The binder covers a helical surface on an Hpt domain-containing protein from Comamonadaceae, where aromatic and aliphatic side chains lie among glutamines and arginines. The binder is an 85-residue minibinder that meets this surface with its first two helices and the loop between them. All structures and binding outcomes here are computed predictions, and none comes from an experiment.

Target sequence: MSTPQEQFRQFLESQRADYRHALPARLQQLQALWTAIDAGAAAPPLGELERLAHTLAGTAGTFGLREVGQAARALEALLAQAGEGGGPLTPGQRAEISRAVAALQDSPRD

Starting binder: SRRVREILLNLLQGLKGAEDIDIEDMRAARGLFAYHSDPDNPTHRRVATALSRFVEAIERGEPADVLMRHRDAVIVSLRRALAAA

Predicted starting complex, target first:
Amino acid sequence: MSTPQEQFRQFLESQRADYRHALPARLQQLQALWTAIDAGAAAPPLGELERLAHTLAGTAGTFGLREVGQAARALEALLAQAGEGGGPLTPGQRAEISRAVAALQDSPRD
Amino acid sequence: SRRVREILLNLLQGLKGAEDIDIEDMRAARGLFAYHSDPDNPTHRRVATALSRFVEAIERGEPADVLMRHRDAVIVSLRRALAAA
């Protein structure tokens, strides 16, 4: 019988694996949401995209995915700034956010 | 919330029996709980706060008696969150 500490560590390892397994689908969701916003979908919330980025930024580093977390944090910051204006995204904001989404999608996942 | 309950139970069990606490496990627990918890739930916020304070105390190199008080505060917060679920 493994110790309670060893059982807890094994649980954490299983949760890390689950996180990594689910990550491609979450990044696809994030990309699809940005694509819809960028194509002019009705002012749906940059807030939803920001929330996804916030969650990744707060969790990915804990699961050994530091670059994913850093890229998500950069994206979150851009989205927060864009939301402050309340109006449509400028071409410059669109370019910055598109680059940040691409950087997040390209981040190492191991 | 089934995942949150699972996290609370596993963390509580691991801390109750632990004589030696691995900071990387506590950092992972903090992040895992933050990912699954409800930020609008006050008992979840208390767990998140207690975990953060515990990790920070370990990082500062606080003496063992201080660390054990932080561990006990985490345990109390976990029991409260489980009772509220």

Each mutant is made from, and compared with, the best design so far, called the incumbent. Mutations always refer to the binder.

What happens with L15Y, in the loop after the binder's first helix?

Prediction: The mutant ranks far better and becomes the incumbent. Neither leucine nor tyrosine keeps a consistent contact with the target, but the binder's pose shifts. Binder R3 gives up its hydrogen bond to target Q15 and, along with binder V4, settles against target F11, which binder E6 and N10 leave. Binder I7 gains contact with target F8. The benefit may come from this reseating of helix 1, although the contacts do not show how the tyrosine causes it.

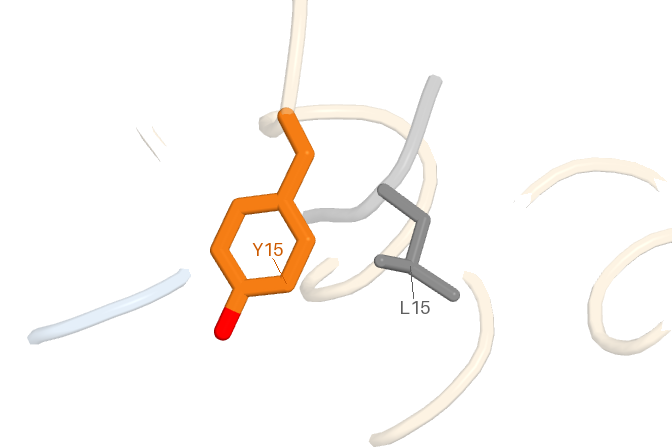
L15Y is shown with the old binder laid onto the new pose, the old side chain gray and the new one orange; target residues, blue in close-ups, are too distant to appear. In every panel, a dashed line is a polar contact in that particular model; the discussion ignores those that don't recur across predictions.

How does L32F, in helix 2, fare?

Prediction: It underperforms in silico, so leucine stays. Binder L32 lies against target F11, Q15 and F63. Phenylalanine keeps these partners and adds target L12, but binder A28 loses its own contact with that residue. The larger ring may crowd a site that leucine already fits.

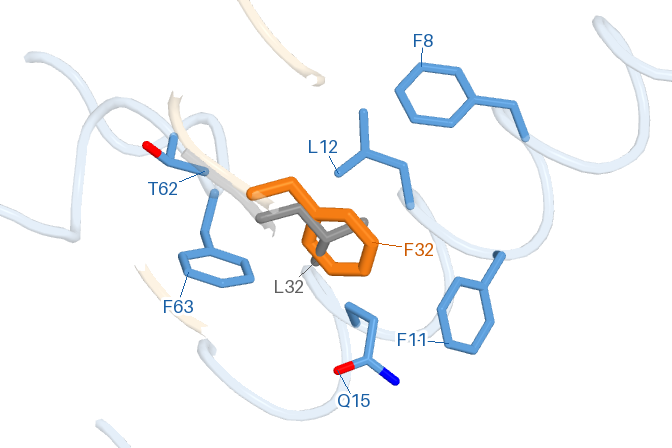
L32F is shown with target F8, F11, L12, Q15, T62 and F63.

Does N10S, in helix 1, change the ranking?

Prediction: The mutation is predicted to be tolerated, with no gain, and is not kept. Asparagine only grazes target P4 and Q7, and serine grazes P4 alone, so the shorter side chain appears to have little to lose.

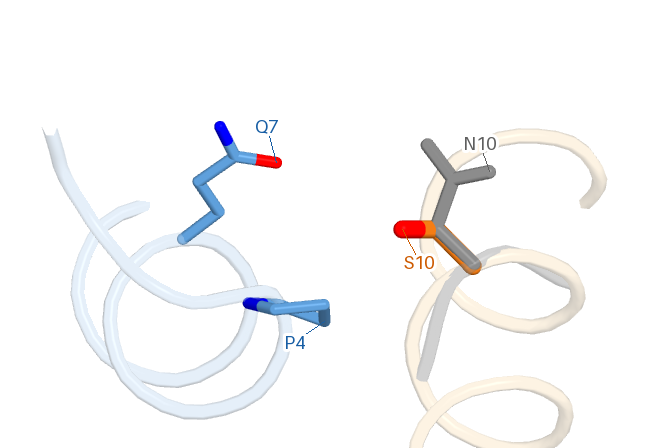
N10S appears beside target P4 and Q7.

What does D25A do in helix 2?

Prediction: It ranks about level with the incumbent, which stands. Binder D25 hydrogen-bonds to target Q5, rests against target F8 and forms a salt bridge with target R9. Alanine keeps only the F8 contact, and binder D22 also loses its salt bridge to target R9. These polar links seem to add little net benefit, perhaps because water satisfies the same groups nearly as well.

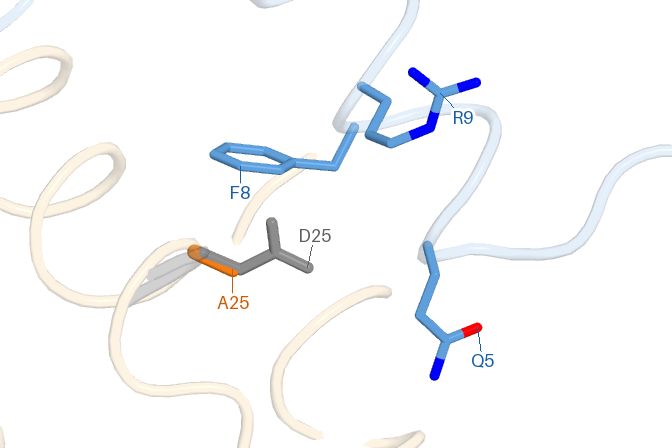
D25A is drawn with target Q5, F8 and R9.

How does Y35L, farther along helix 2, compare?

Prediction: Y35L is predicted to impair binding and is dropped. Both side chains touch target Y19, T59 and F63, so the partners alone do not explain the loss. A broad, flat ring plausibly fits this partly aromatic patch more closely than a branched chain does.

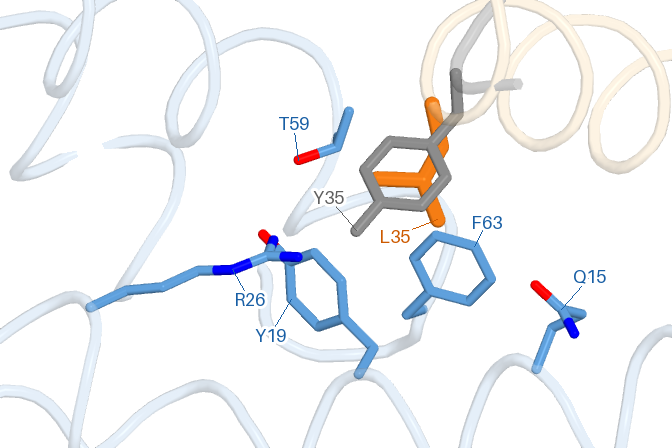
Y35L is shown among target Q15, Y19, R26, T59 and F63.

What is the effect of A28I, in helix 2?

Prediction: This mutant outperforms the incumbent in silico and replaces it, carrying L15Y/A28I forward. Isoleucine meets target F8 and L12, just as alanine does. With the partners unchanged, the likely gain is that a larger nonpolar side chain fills the space beside them more completely.

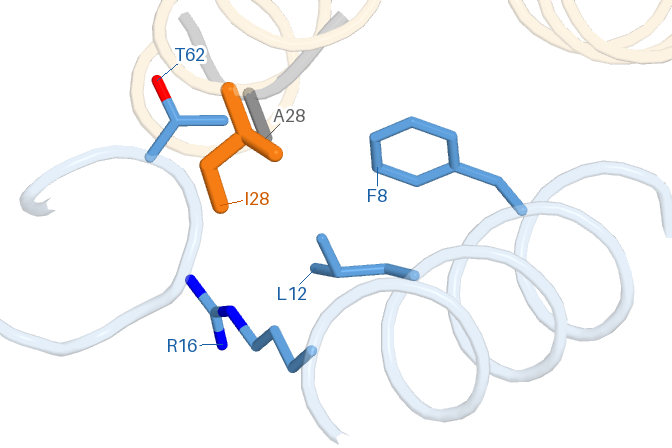
A28I is shown with target F8, L12, R16 and T62.

Where does H36N, in helix 2, rank?

Prediction: It ranks worse, and histidine remains. Binder H36 forms a hydrogen bond with target Q15, whereas asparagine only brushes target F11 and Q15. Asparagine can also form hydrogen bonds, but it probably lacks the reach or geometry to make this one.

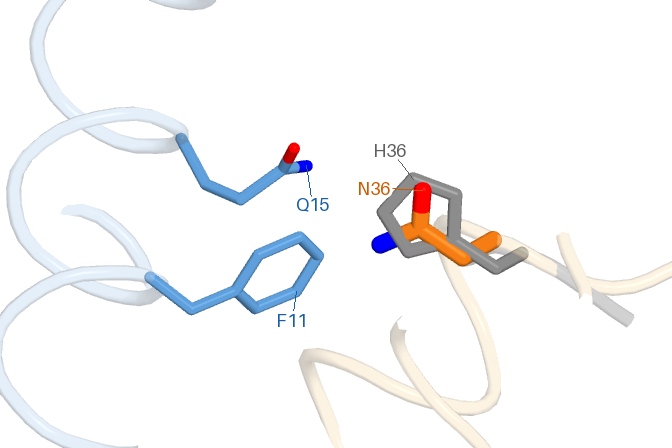
H36N appears beside target F11 and Q15.

What follows from placing an amide in helix 2 with I28N?

Prediction: The calculation disfavors it, and isoleucine is retained. Asparagine still touches target F8 and L12 and adds a hydrogen bond to target R16. That bond apparently does not repay the cost of replacing a hydrocarbon with a polar group beside these nonpolar residues.

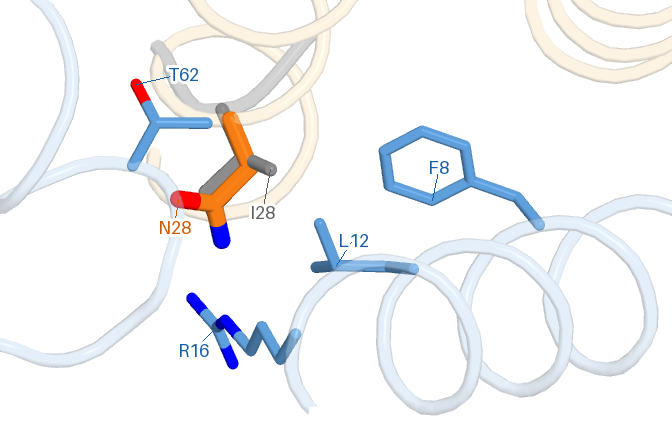
I28N is drawn with target F8, L12, R16 and T62.

How does helix 1 respond to the negative charge of N10E?

Prediction: The ranking is essentially unchanged, and the mutation is not adopted. In the present incumbent, binder N10 rests against target P4, while glutamate only skims target P4 and Q7. Together with the serine result, this suggests a peripheral position where side-chain identity matters little.

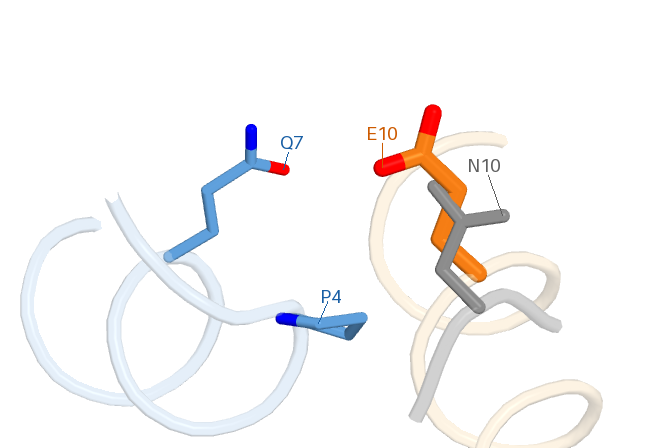
N10E is shown near target P4 and Q7.

What comes of exchanging a ring for a charged chain with Y35K?

Prediction: The exchange is predicted to be severely damaging and is rejected. In this incumbent, binder Y35 lies against target Y19, T59 and F63 and hydrogen-bonds to target R26. Lysine retains only the F63 contact, and its positive charge may be unwelcome near that arginine. Leucine, which preserves the packing partners, costs less in its own comparison, consistent with a site that rewards broad coverage and favors the ring.

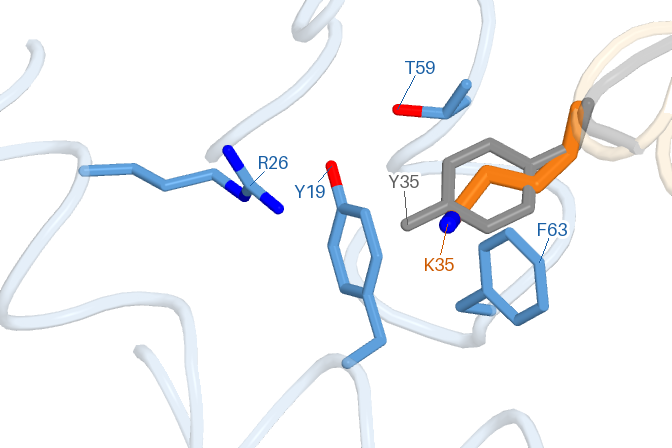
Y35K is shown among target Y19, R26, T59 and F63.

How does an acid fare in helix 2 with I28D?

Prediction: I28D ranks worse, leaving the incumbent in place. Aspartate keeps isoleucine's contacts with target F8 and L12 and gains a salt bridge to target R16. Stripping water from a carboxylate in this nonpolar setting probably costs more than the bridge returns. As with asparagine, an added polar interaction does not make up for losing isoleucine.

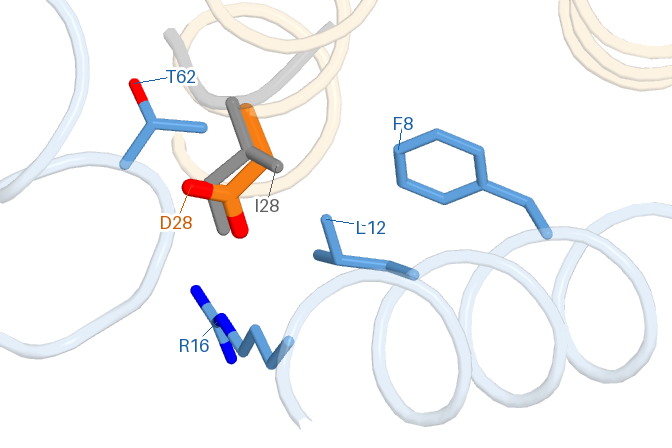
I28D appears with target F8, L12, R16 and T62.

What does the calculation make of L32T?

Prediction: Threonine is disfavored and is not carried forward. The incumbent's L32 nestles among target F8, F11, Q15 and F63, while threonine makes only glancing contact with target F11, L12, T62 and F63. It seems too short and polar to fill the site. Since phenylalanine also ranks worse, the preference appears to be for a nonpolar side chain of leucine's size and shape.

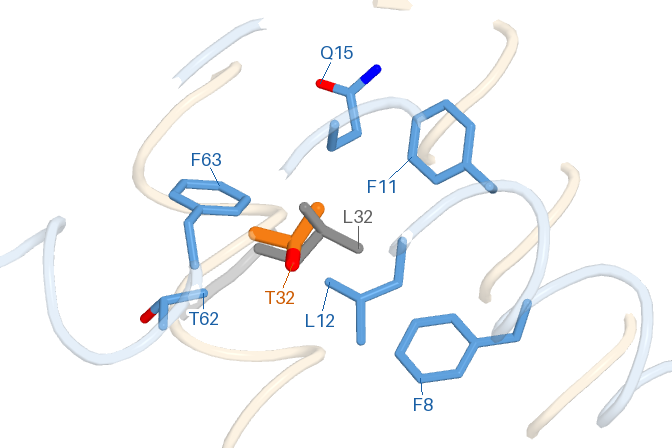
L32T is drawn with target F8, F11, L12, Q15, T62 and F63.

Does lengthening an acid with D25E matter?

Prediction: The mutation is neutral in silico, so aspartate stays. Glutamate maintains contact with target F8 but loses the hydrogen bond to target Q5 and the salt bridge to target R9. Binder A29 also parts from target F8. Keeping the charge does not preserve the polar links, and again their loss has no evident cost.

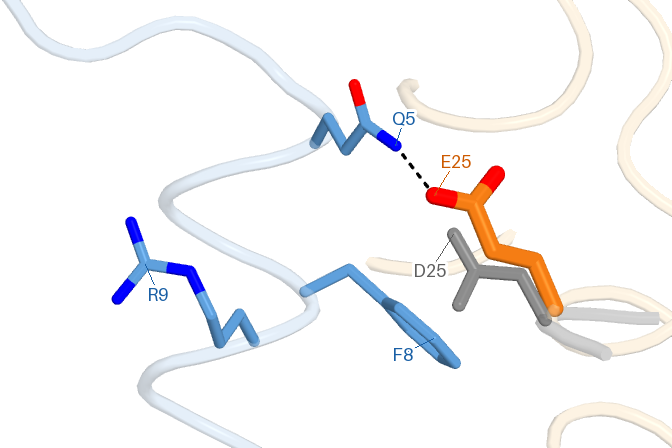
D25E is shown with target Q5, F8 and R9.

What if that charge is reversed with D25K?

Prediction: Reversal is predicted to be tolerated, without displacing the incumbent. Like glutamate, lysine touches target F8 and lacks aspartate's bonds to target Q5 and R9, and binder A29 again loses its contact with target F8. Charge pairing with the target's R9 therefore seems unimportant at this position.

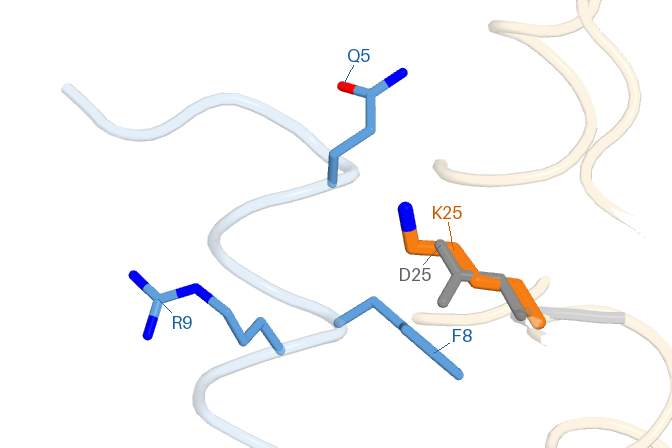
D25K appears beside target Q5, F8 and R9.

How does R3Q, near the start of helix 1, perform?

Prediction: It ranks about the same and is not retained. Arginine and glutamine both lean against target F11. The contact probably relies on the hydrocarbon stretch they share, with no need for a positive charge.

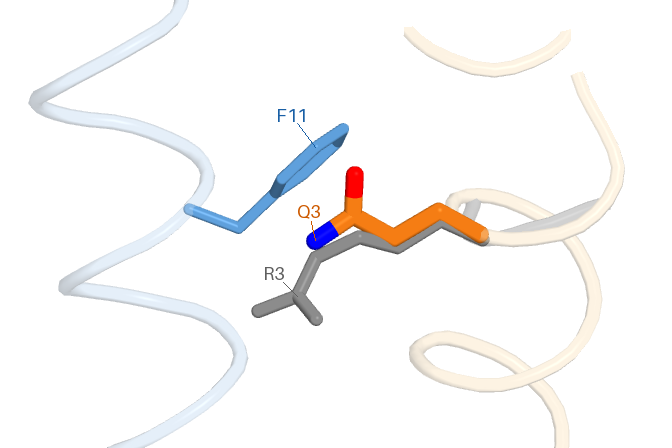
R3Q is drawn next to target F11.

What results from the uncharged side chain of D25Q?

Prediction: Predicted binding hardly changes, and the incumbent holds. Glutamine preserves the hydrogen bond to target Q5 and the contact with target F8. The salt bridge to target R9 disappears, as does the contact between binder A29 and target F8. Mutants with and without the hydrogen bond rank level with their incumbents, so it does not appear decisive.

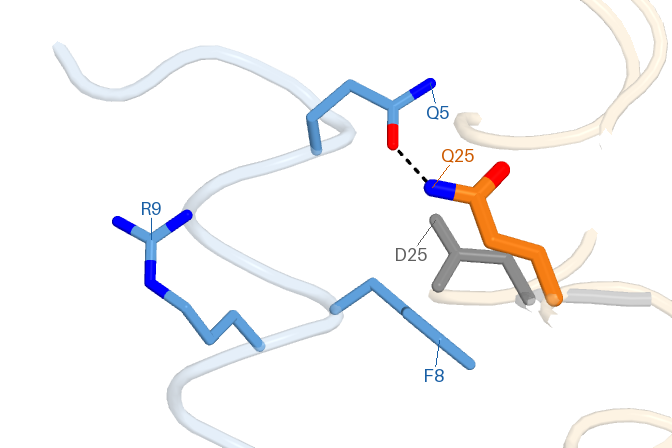
D25Q is shown with target Q5, F8 and R9.

What happens when R3G removes a side chain from helix 1?

Prediction: The calculation is indifferent to it, and arginine stays. Glycine loses the contact with target F11 and makes no lasting one in its place. That contact seems dispensable, possibly because binder V4, I7 and L32 also cover the same ring.

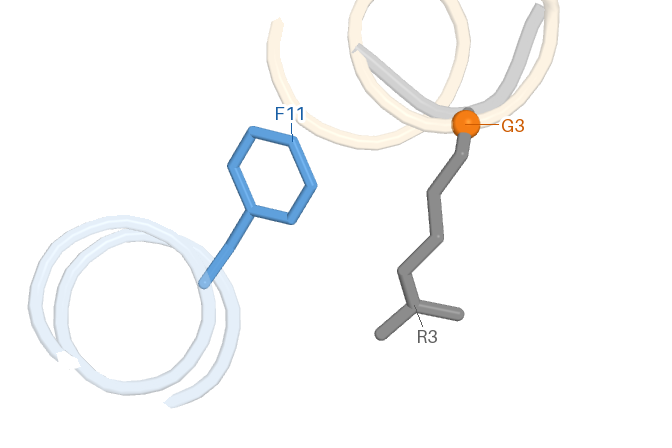
R3G appears next to target F11.

The best design overall is L15Y/A28I, which ranks far better than the starting binder and has a confidently predicted interface.

Final binder: SRRVREILLNLLQGYKGAEDIDIEDMRIARGLFAYHSDPDNPTHRRVATALSRFVEAIERGEPADVLMRHRDAVIVSLRRALAAA

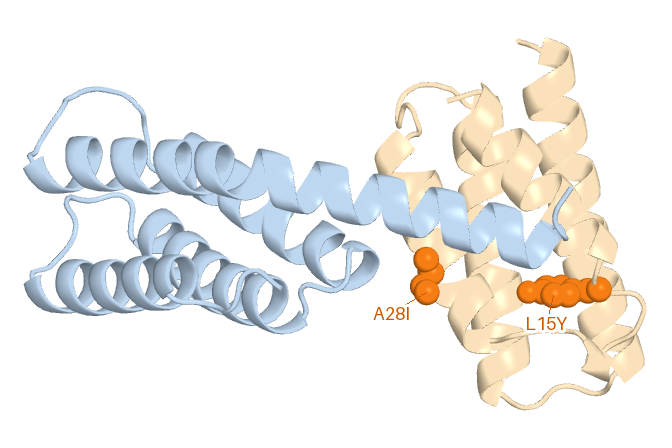
The whole final complex is shown with the target pale blue, the binder pale orange and the side chains from L15Y/A28I as orange spheres.

Against this target, the predictions favor well-fitted nonpolar coverage of its F8, F11, L12, Y19 and F63, with the clearest preferences along binder helix 2. Position 28 does best with isoleucine, ahead of alanine and of polar residues that bond to target R16. Position 32 favors leucine over both a larger ring and a small polar side chain. Position 35 favors tyrosine, which spans target Y19, T59 and F63 and can hydrogen-bond to target R26, while position 36 favors a histidine that reaches target Q15. In helix 1, binder V4, I7, L8 and L11 together cover target F8 and F11 in the model, though none is tested by mutation. Tyrosine at binder position 15 is strongly favored over leucine, apparently through its effect on the pose.

Binder positions 3, 10 and 25 accept every substitution tried, without predicted gain. The changes the calculations advise against are shortening binder H36 to asparagine, departing from leucine's fit at 32, trading nonpolar packing for a polar bond at 28 and losing the tyrosine at 35, especially to lysine.